# Tuning a minibinder against a SigE family sigma factor

The starting design is a 76-residue helical minibinder that the modelling cannot place on its target with any confidence. That target is a SigE family RNA polymerase sigma factor from Actinomycetes. All structures and binding effects here are computed rather than measured, so they may be mistaken.

Target: MHATQRQEYVDFVTAATPKLRRTAYLLTGGDAHRADDVVQQTLTRLYVQWGRARAADDIGAYVHRMLVNAFRQERRARWFGVRLLDRPPEPEPGGAPPTDAVVDTVAVRAALAAVPPGQRVVLVLRFYADLSVEQTAEVLGCSAGNVKSQTARGLAALRRQLPLADPTEVTR

Starting binder: LIKLLARIYLAGLDIAYGGVGVDFDVDSDDDEEAYESLRRALSAKASDPDLSADVRRQIARRGARMLRRLRAIMEQ

Computed backbone of the complex, before any changes:
Amino acid sequence: MHATQRQEYVDFVTAATPKLRRTAYLLTGGDAHRADDVVQQTLTRLYVQWGRARAADDIGAYVHRMLVNAFRQERRARWFGVRLLDRPPEPEPGGAPPTDAVVDTVAVRAALAAVPPGQRVVLVLRFYADLSVEQTAEVLGCSAGNVKSQTARGLAALRRQLPLADPTEVTR
Amino acid sequence: LIKLLARIYLAGLDIAYGGVGVDFDVDSDDDEEAYESLRRALSAKASDPDLSADVRRQIARRGARMLRRLRAIMEQ
């Protein structure tokens, strides 16, 4: 009984971790160390709540909500500055983007890193995770109007990157 | 913009279906060309015989939804 639940957790985590790391990597603006911390928090909480999570109608959505909450909590801690001043800036080779990801990972990361974090979360959920406005609102715990507003602002932020990413602007 | 959003979507699709790359060959930053290139890439993947029929159907369904979102953005 307990061995079966533990094995189910291990099997799920093994399959889900690559996507969770990638999502967290994008959310943090390409900070692999922060992404690993967010994922570790998520997996720790998932272990504690495994009974509830395994019974959920949509375990994927359950885990995405946990990941976003862990990211928000990590971001709030950085805002208060309690831990930020002593954080070493060392990139972890094991924390680098998965090499099985296409070369476009670098370009995607750079573009999303230029977007404010709140808007970045919405863009990642809407386009990387392919969630609807309503699904994104549910994950974020906010209104659909807020999701639409943050999507529009995120798209505008991406458009402001045009001089760096769009050489055809020269002809105008 | 559309080229970038397409790359974000394809990165997520690639991870979801086991890392089988979608061939997205856009040299132009023109939004209509990027949209059309994404549509062609998704169509090719939805017909890929190396994928199961269920995976192909999901790619087609999700791809059509994303293309509608991108078209709406282009019209603004």
């Amino acid at each position: 009984m307990h061995a079966t639940q533990r094995q189910e957790y291990v099997d799920f985590v093994t399959a889900a971790t690559p996507k969770l790391r990638r999502t967290a990597y994008l959310l943090t603006g390409g900070d692999a160390h922060r992404a690993d911390d967010v994922v570790q928090q998520t997996l720790t909480r998932l272990y504690v709540q495994w009974g509830r999570a395994r019974a959920a109608d949509d375990i994927g959505a359950y885990v995405h909500r946990m990941l976003v909450n862990a990211f928000r909590q990590e971001r709030r801690a950085r805002w208060f500055g309690v831990r930020l001043l002593d954080r070493p800036p060392e990139p972890e080779p094991g924390g680098a983007p998965p090499t099985d990801a296409v070369v476009d990972t670098v370009a995607v990361r750079a573009a999303l890193a230029a977007v404010p974090p709140g808007q970045r979360v919405v863009l990642v959920l809407r386009f990387y995770a392919d969630l609807s406005v309503e699904q994104t609102a549910e994950v974020l715990g906010c209104s659909a109007g807020n999701v639409k507003s943050q999507t529009a602002r995120g798209l505008a932020a991406l458009r402001r990157q045009l001089p760096l990413a769009d050489p055809t602007e020269v002809t105008r | 913009l559309i080229k970038l959003l397409a790359r974000i979507y394809l990165a997520g699709l690639d991870i979801a279906y086991g890392g089988v790359g979608v061939d997205f060959d856009v040299d132009s930053d023109d939004d209509e060309e990027a949209y059309e290139s994404l549509r062609r890439a998704l169509s090719a993947k939805a017909s890929d015989p190396d994928l199961s029929a269920d995976v192909r159907r999901q790619i087609a369904r999700r791809g059509a939804r994303m293309l509608r979102r991108l078209r709406a953005i282009m019209e603004q």

Each design is made from, and compared with, the best one so far, called the parent.

## L5A, Y9F and A11P

With L5A, Y9F and A11P in the binder's first helix, the target is predicted to be engaged less well than by the parent. Neither design has a reliable placement, so contacts cannot explain this. Proline tends to disrupt helices, but its effect is not isolated here.

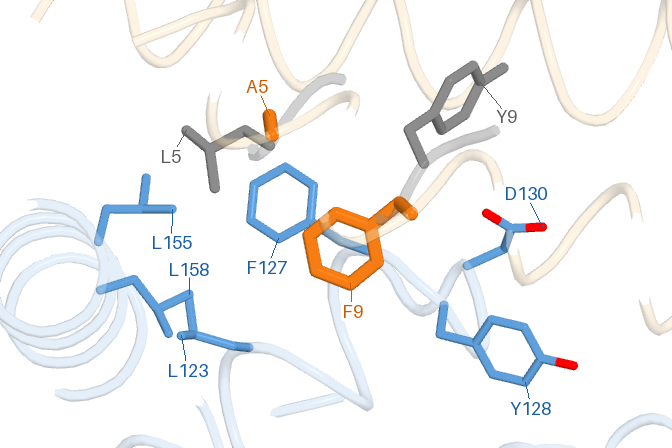
Y9F and L5A near target Phe127, Tyr128 and Leu155, with old side chains gray, new ones orange and target residues blue. The close-ups each come from a single predicted structure, whose polar contacts are dashed; the discussion ignores those that don't recur across predictions.

## I2T

Predicted affinity for the I2T variant goes down. This substitution makes the start of the first helix more polar, but the binder's placement remains uncertain and the cause is unclear.

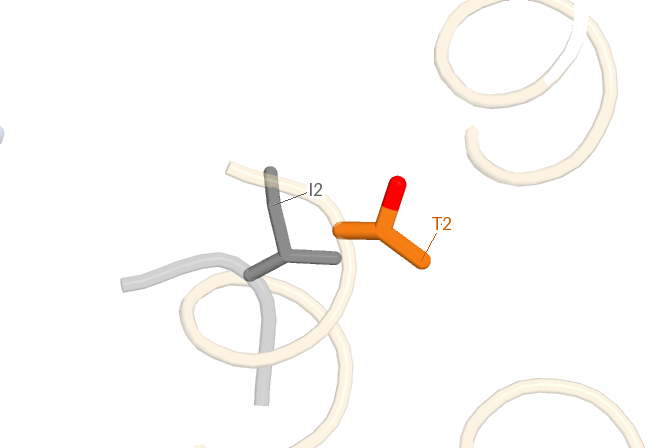
I2T, with no target residue close enough to draw.

## I8F

As for I8F, the binder ends up binding worse in the model. The first helix gains a bulky aromatic ring, though there is still no dependable interface to judge it by.

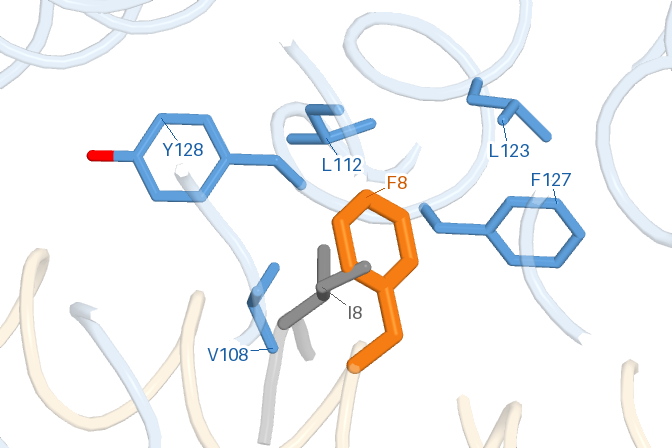
I8F near target Val108, Leu112, Phe127 and Tyr128.

## I15T

I15T, compared with the parent, produces far tighter predicted binding. The binder now has a definite placement, with Thr15 of its first helix resting against target Lys19 and Arg22 and hydrogen bonding to Tyr128. Threonine is branched like isoleucine but carries a hydroxyl, which probably suits this polar patch. This design becomes the parent.

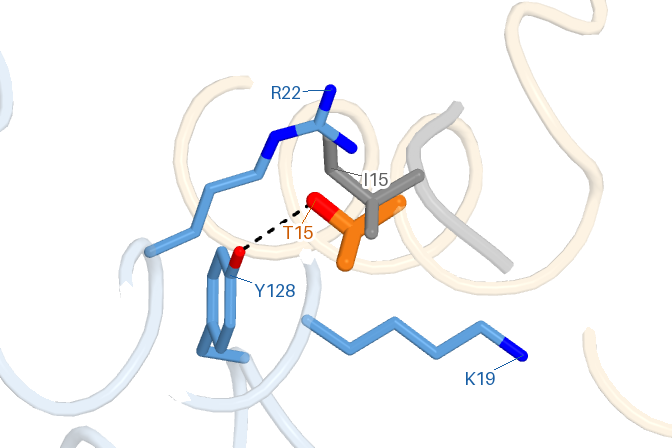
I15T beside target Lys19, Arg22 and Tyr128.

## Y9S, A16V and R65K

The variant with Y9S, A16V and R65K shows poorer predicted binding. In the first helix, Tyr9 lay against target Asp130, whereas Ser9 only grazes Phe127. Val16 meets target Lys19 more fully than alanine did.

In the third helix, Lys65 keeps arginine's salt bridge to Asp130 and adds a hydrogen bond to its backbone. Binder Arg69 gains contact with Phe127 as Met66 loses it. Shrinking position 9 may be costly, but no single substitution can be blamed.

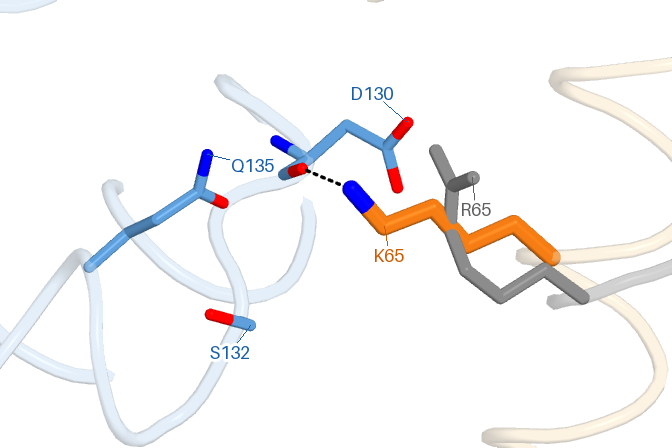
R65K near target Asp130, Ser132 and Gln135.

## Y9M

With Y9M in place, the target is predicted to be engaged better than by the parent. Position 9 trades tyrosine's contact with target Asp130 for methionine's contact with Phe127, and a flexible, nonpolar chain plausibly fits that ring well. Binder Met66 leaves Phe127, while Arg62 gains a hydrogen bond to the backbone of target Tyr128. Y9M is carried forward.

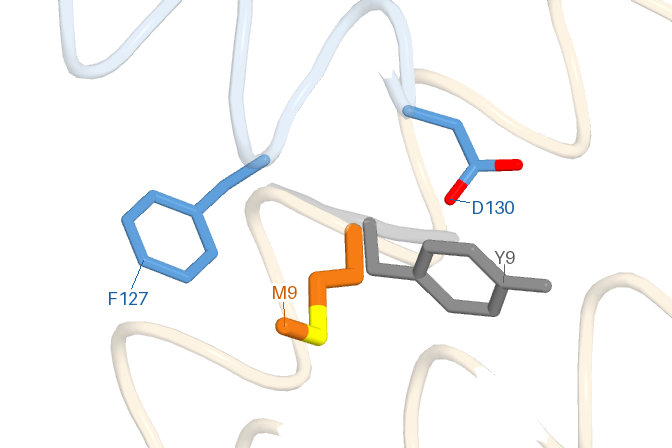
Y9M near target Phe127 and Asp130.

## R62W

Predicted affinity for the R62W variant drops sharply. From the third helix, Arg62 forms a salt bridge with target Asp130 and a hydrogen bond to the Tyr128 backbone. Tryptophan still touches Asp130 but makes neither bond, suggesting that arginine's charge and reach matter more than bulk.

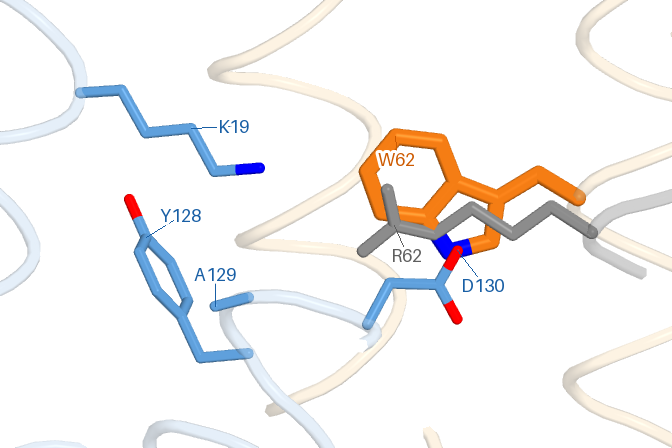
R62W near target Tyr128, Ala129 and Asp130.

## R65H

As for R65H, the binder ends up binding far worse in the model. Histidine replaces the salt bridge to target Asp130 with a hydrogen bond, and the changes spread. Binder Thr15 loses its packing against Tyr128, Arg62 its bond to the Tyr128 backbone, and Arg69 its bond to the Leu131 backbone, although Arg69 gains contact with Arg126. The ring may be unsettling its neighbours, which could matter more than the lost charge.

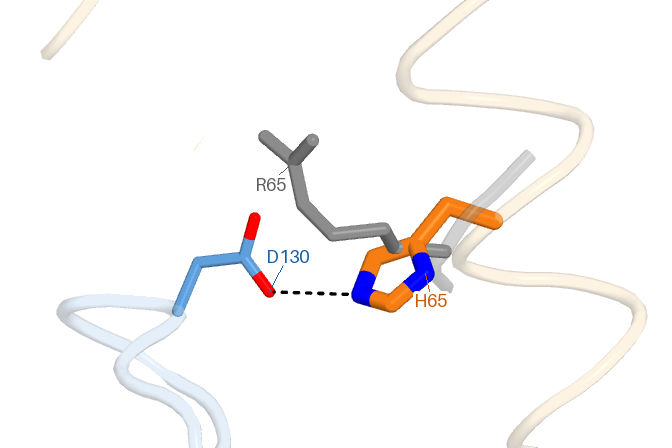
R65H beside target Asp130.

## D14N

D14N, compared with the parent, produces about equivalent predicted binding. Neither side chain at this first-helix position holds a lasting contact with the target, so removing the charge seems to matter little. The parent stays.

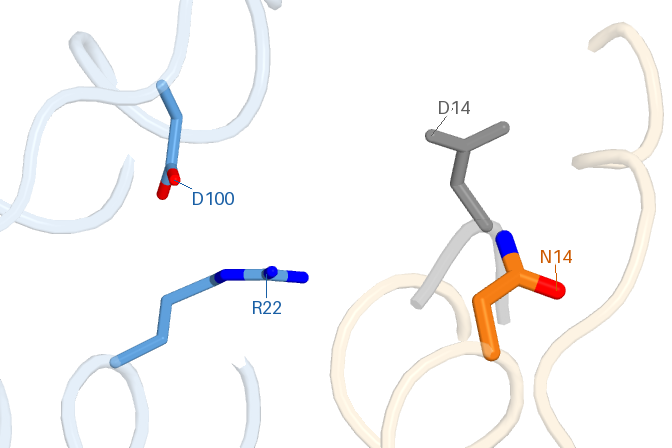
D14N with target Arg22 and Asp100.

## T15F

The T15F variant shows poorer predicted binding. Phenylalanine keeps contact with target Lys19 but lies against Leu20 and His64 in place of Arg22 and Tyr128. The hydrogen bond to Tyr128 disappears, and the new contacts apparently do not make up for it.

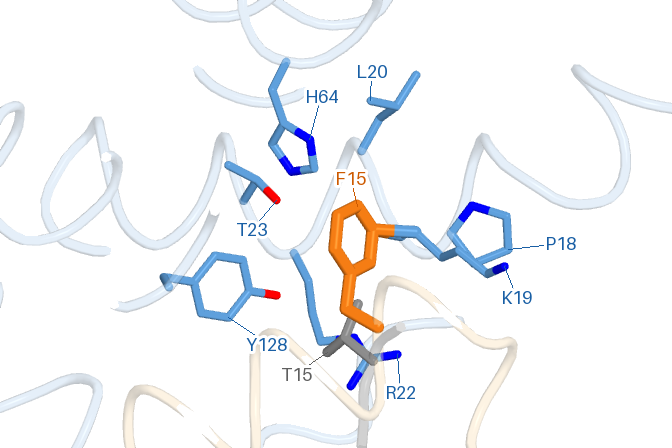
T15F among target Lys19, Leu20, Arg22, His64 and Tyr128.

## G12S, T15E and G19N

With G12S, T15E and G19N in place, the target is predicted to be engaged far less well than by the parent. In the first helix, Gly12 only skimmed target Tyr128, while Ser12 presses against it and hydrogen bonds to its backbone. Binder Arg62 loses its own bond to that backbone.

Glu15 gives up threonine's hydrogen bond and merely brushes target Pro18, Lys19, Arg22 and Tyr128, despite the positive charges there. Binder loop position 19 stays off the interface. Either the Thr15 loss or competition from Ser12 could contribute.

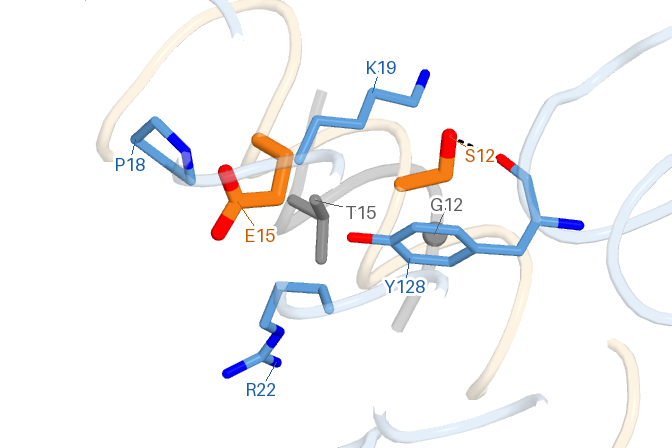
T15E and G12S near target Pro18, Lys19, Arg22 and Tyr128.

## L1M, I2T and R69K

Predicted affinity for the variant with L1M, I2T and R69K goes up. At the binder's tip, Met1 keeps leucine's contact with target Arg159 and exchanges Leu158 for Leu155. Position 2 has no lasting target contact before or after.

In the third helix, Lys69 does what arginine did: it hydrogen bonds to the backbones of target Arg126 and Leu131, lies against Phe127 and forms a salt bridge with Asp130. It also remains near Arg126's like charge. These small differences do not clearly explain the gain. All three substitutions are carried forward, including I2T, which was unfavourable alone in the starting design.

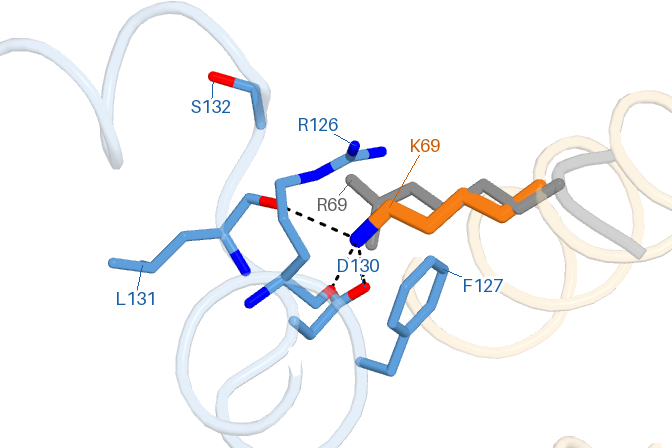
R69K near target Arg126, Phe127, Asp130 and Leu131.

## D25S, L38F and R71E

As for D25S, L38F and R71E, the binder ends up binding about as well as before in the model. The positions lie in a loop, the second helix and the third helix, respectively, and none engages the target steadily in either design. Binder Leu4 picks up target Leu162 without evident benefit, and the parent stays.

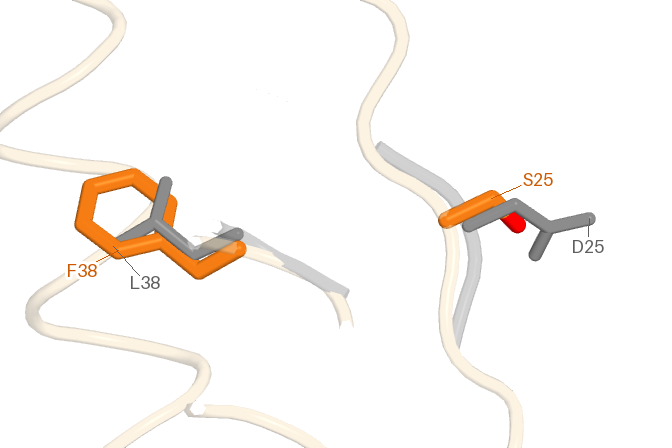
D25S and L38F, with no target residue close enough to draw.

## D25S

D25S alone, compared with the parent, produces much the same predicted binding. The loop position remains off the interface, and binder Leu4 again reaches target Leu162. The substitution is not kept.

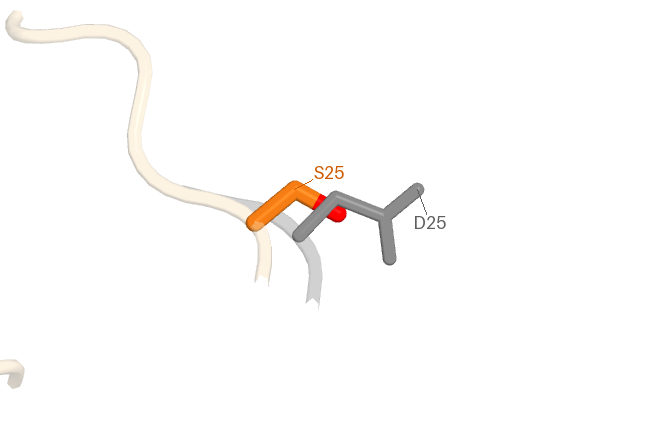
D25S, with no target residue near enough to show.

## R65N

The R65N variant shows essentially unchanged predicted binding, and the parent stays. Asparagine loses the salt bridge and makes only glancing contact with target Asp130, while binder Leu4 gains Leu162. That bridge therefore looks dispensable in this parent, perhaps because Arg62 and Lys69 also engage Asp130. Lost charge alone is thus an unlikely explanation for the histidine result.

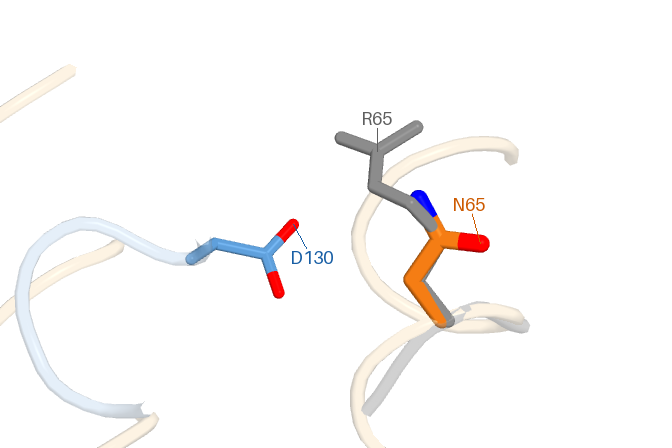
R65N beside target Asp130.

## What this target wants from a binder

The best design carries L1M, I2T, Y9M, I15T and R69K. It has a confidently modelled interface and is predicted to bind far better than the starting design.

Its sequence: MTKLLARIMLAGLDTAYGGVGVDFDVDSDDDEEAYESLRRALSAKASDPDLSADVRRQIARRGARMLRKLRAIMEQ

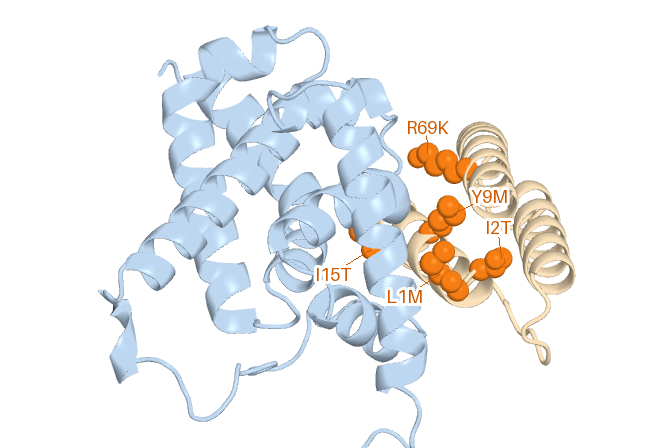
The whole final complex, with the target pale blue, the binder pale orange and side chains that differ from the start as orange spheres.

The predictions favor a nonpolar face on the binder's first helix. Leu5, Ile8 and flexible Met9 gather around target Phe127, joined by Ile73 from the third helix. Ile8 also reaches target Val108, Leu112 and Tyr128, and binder Ala11 lies against Tyr128. Met1 and Leu4 extend this face to target Leu155 and Leu158, while binder Arg7 forms a salt bridge with Asp104.

At binder position 15, the predictions favor small, polar threonine, hydrogen bonded to target Tyr128, over isoleucine or phenylalanine. Around target Asp130, they favor long, positive side chains that also reach the target's backbone: Arg62 and Lys69. Position 65 accepts arginine or asparagine.

The substitutions to avoid, by these predictions, are phenylalanine at 15, tryptophan at 62 and histidine at 65. Changes at binder positions 14, 25, 38 and 71, which make no steady target contact, offer little.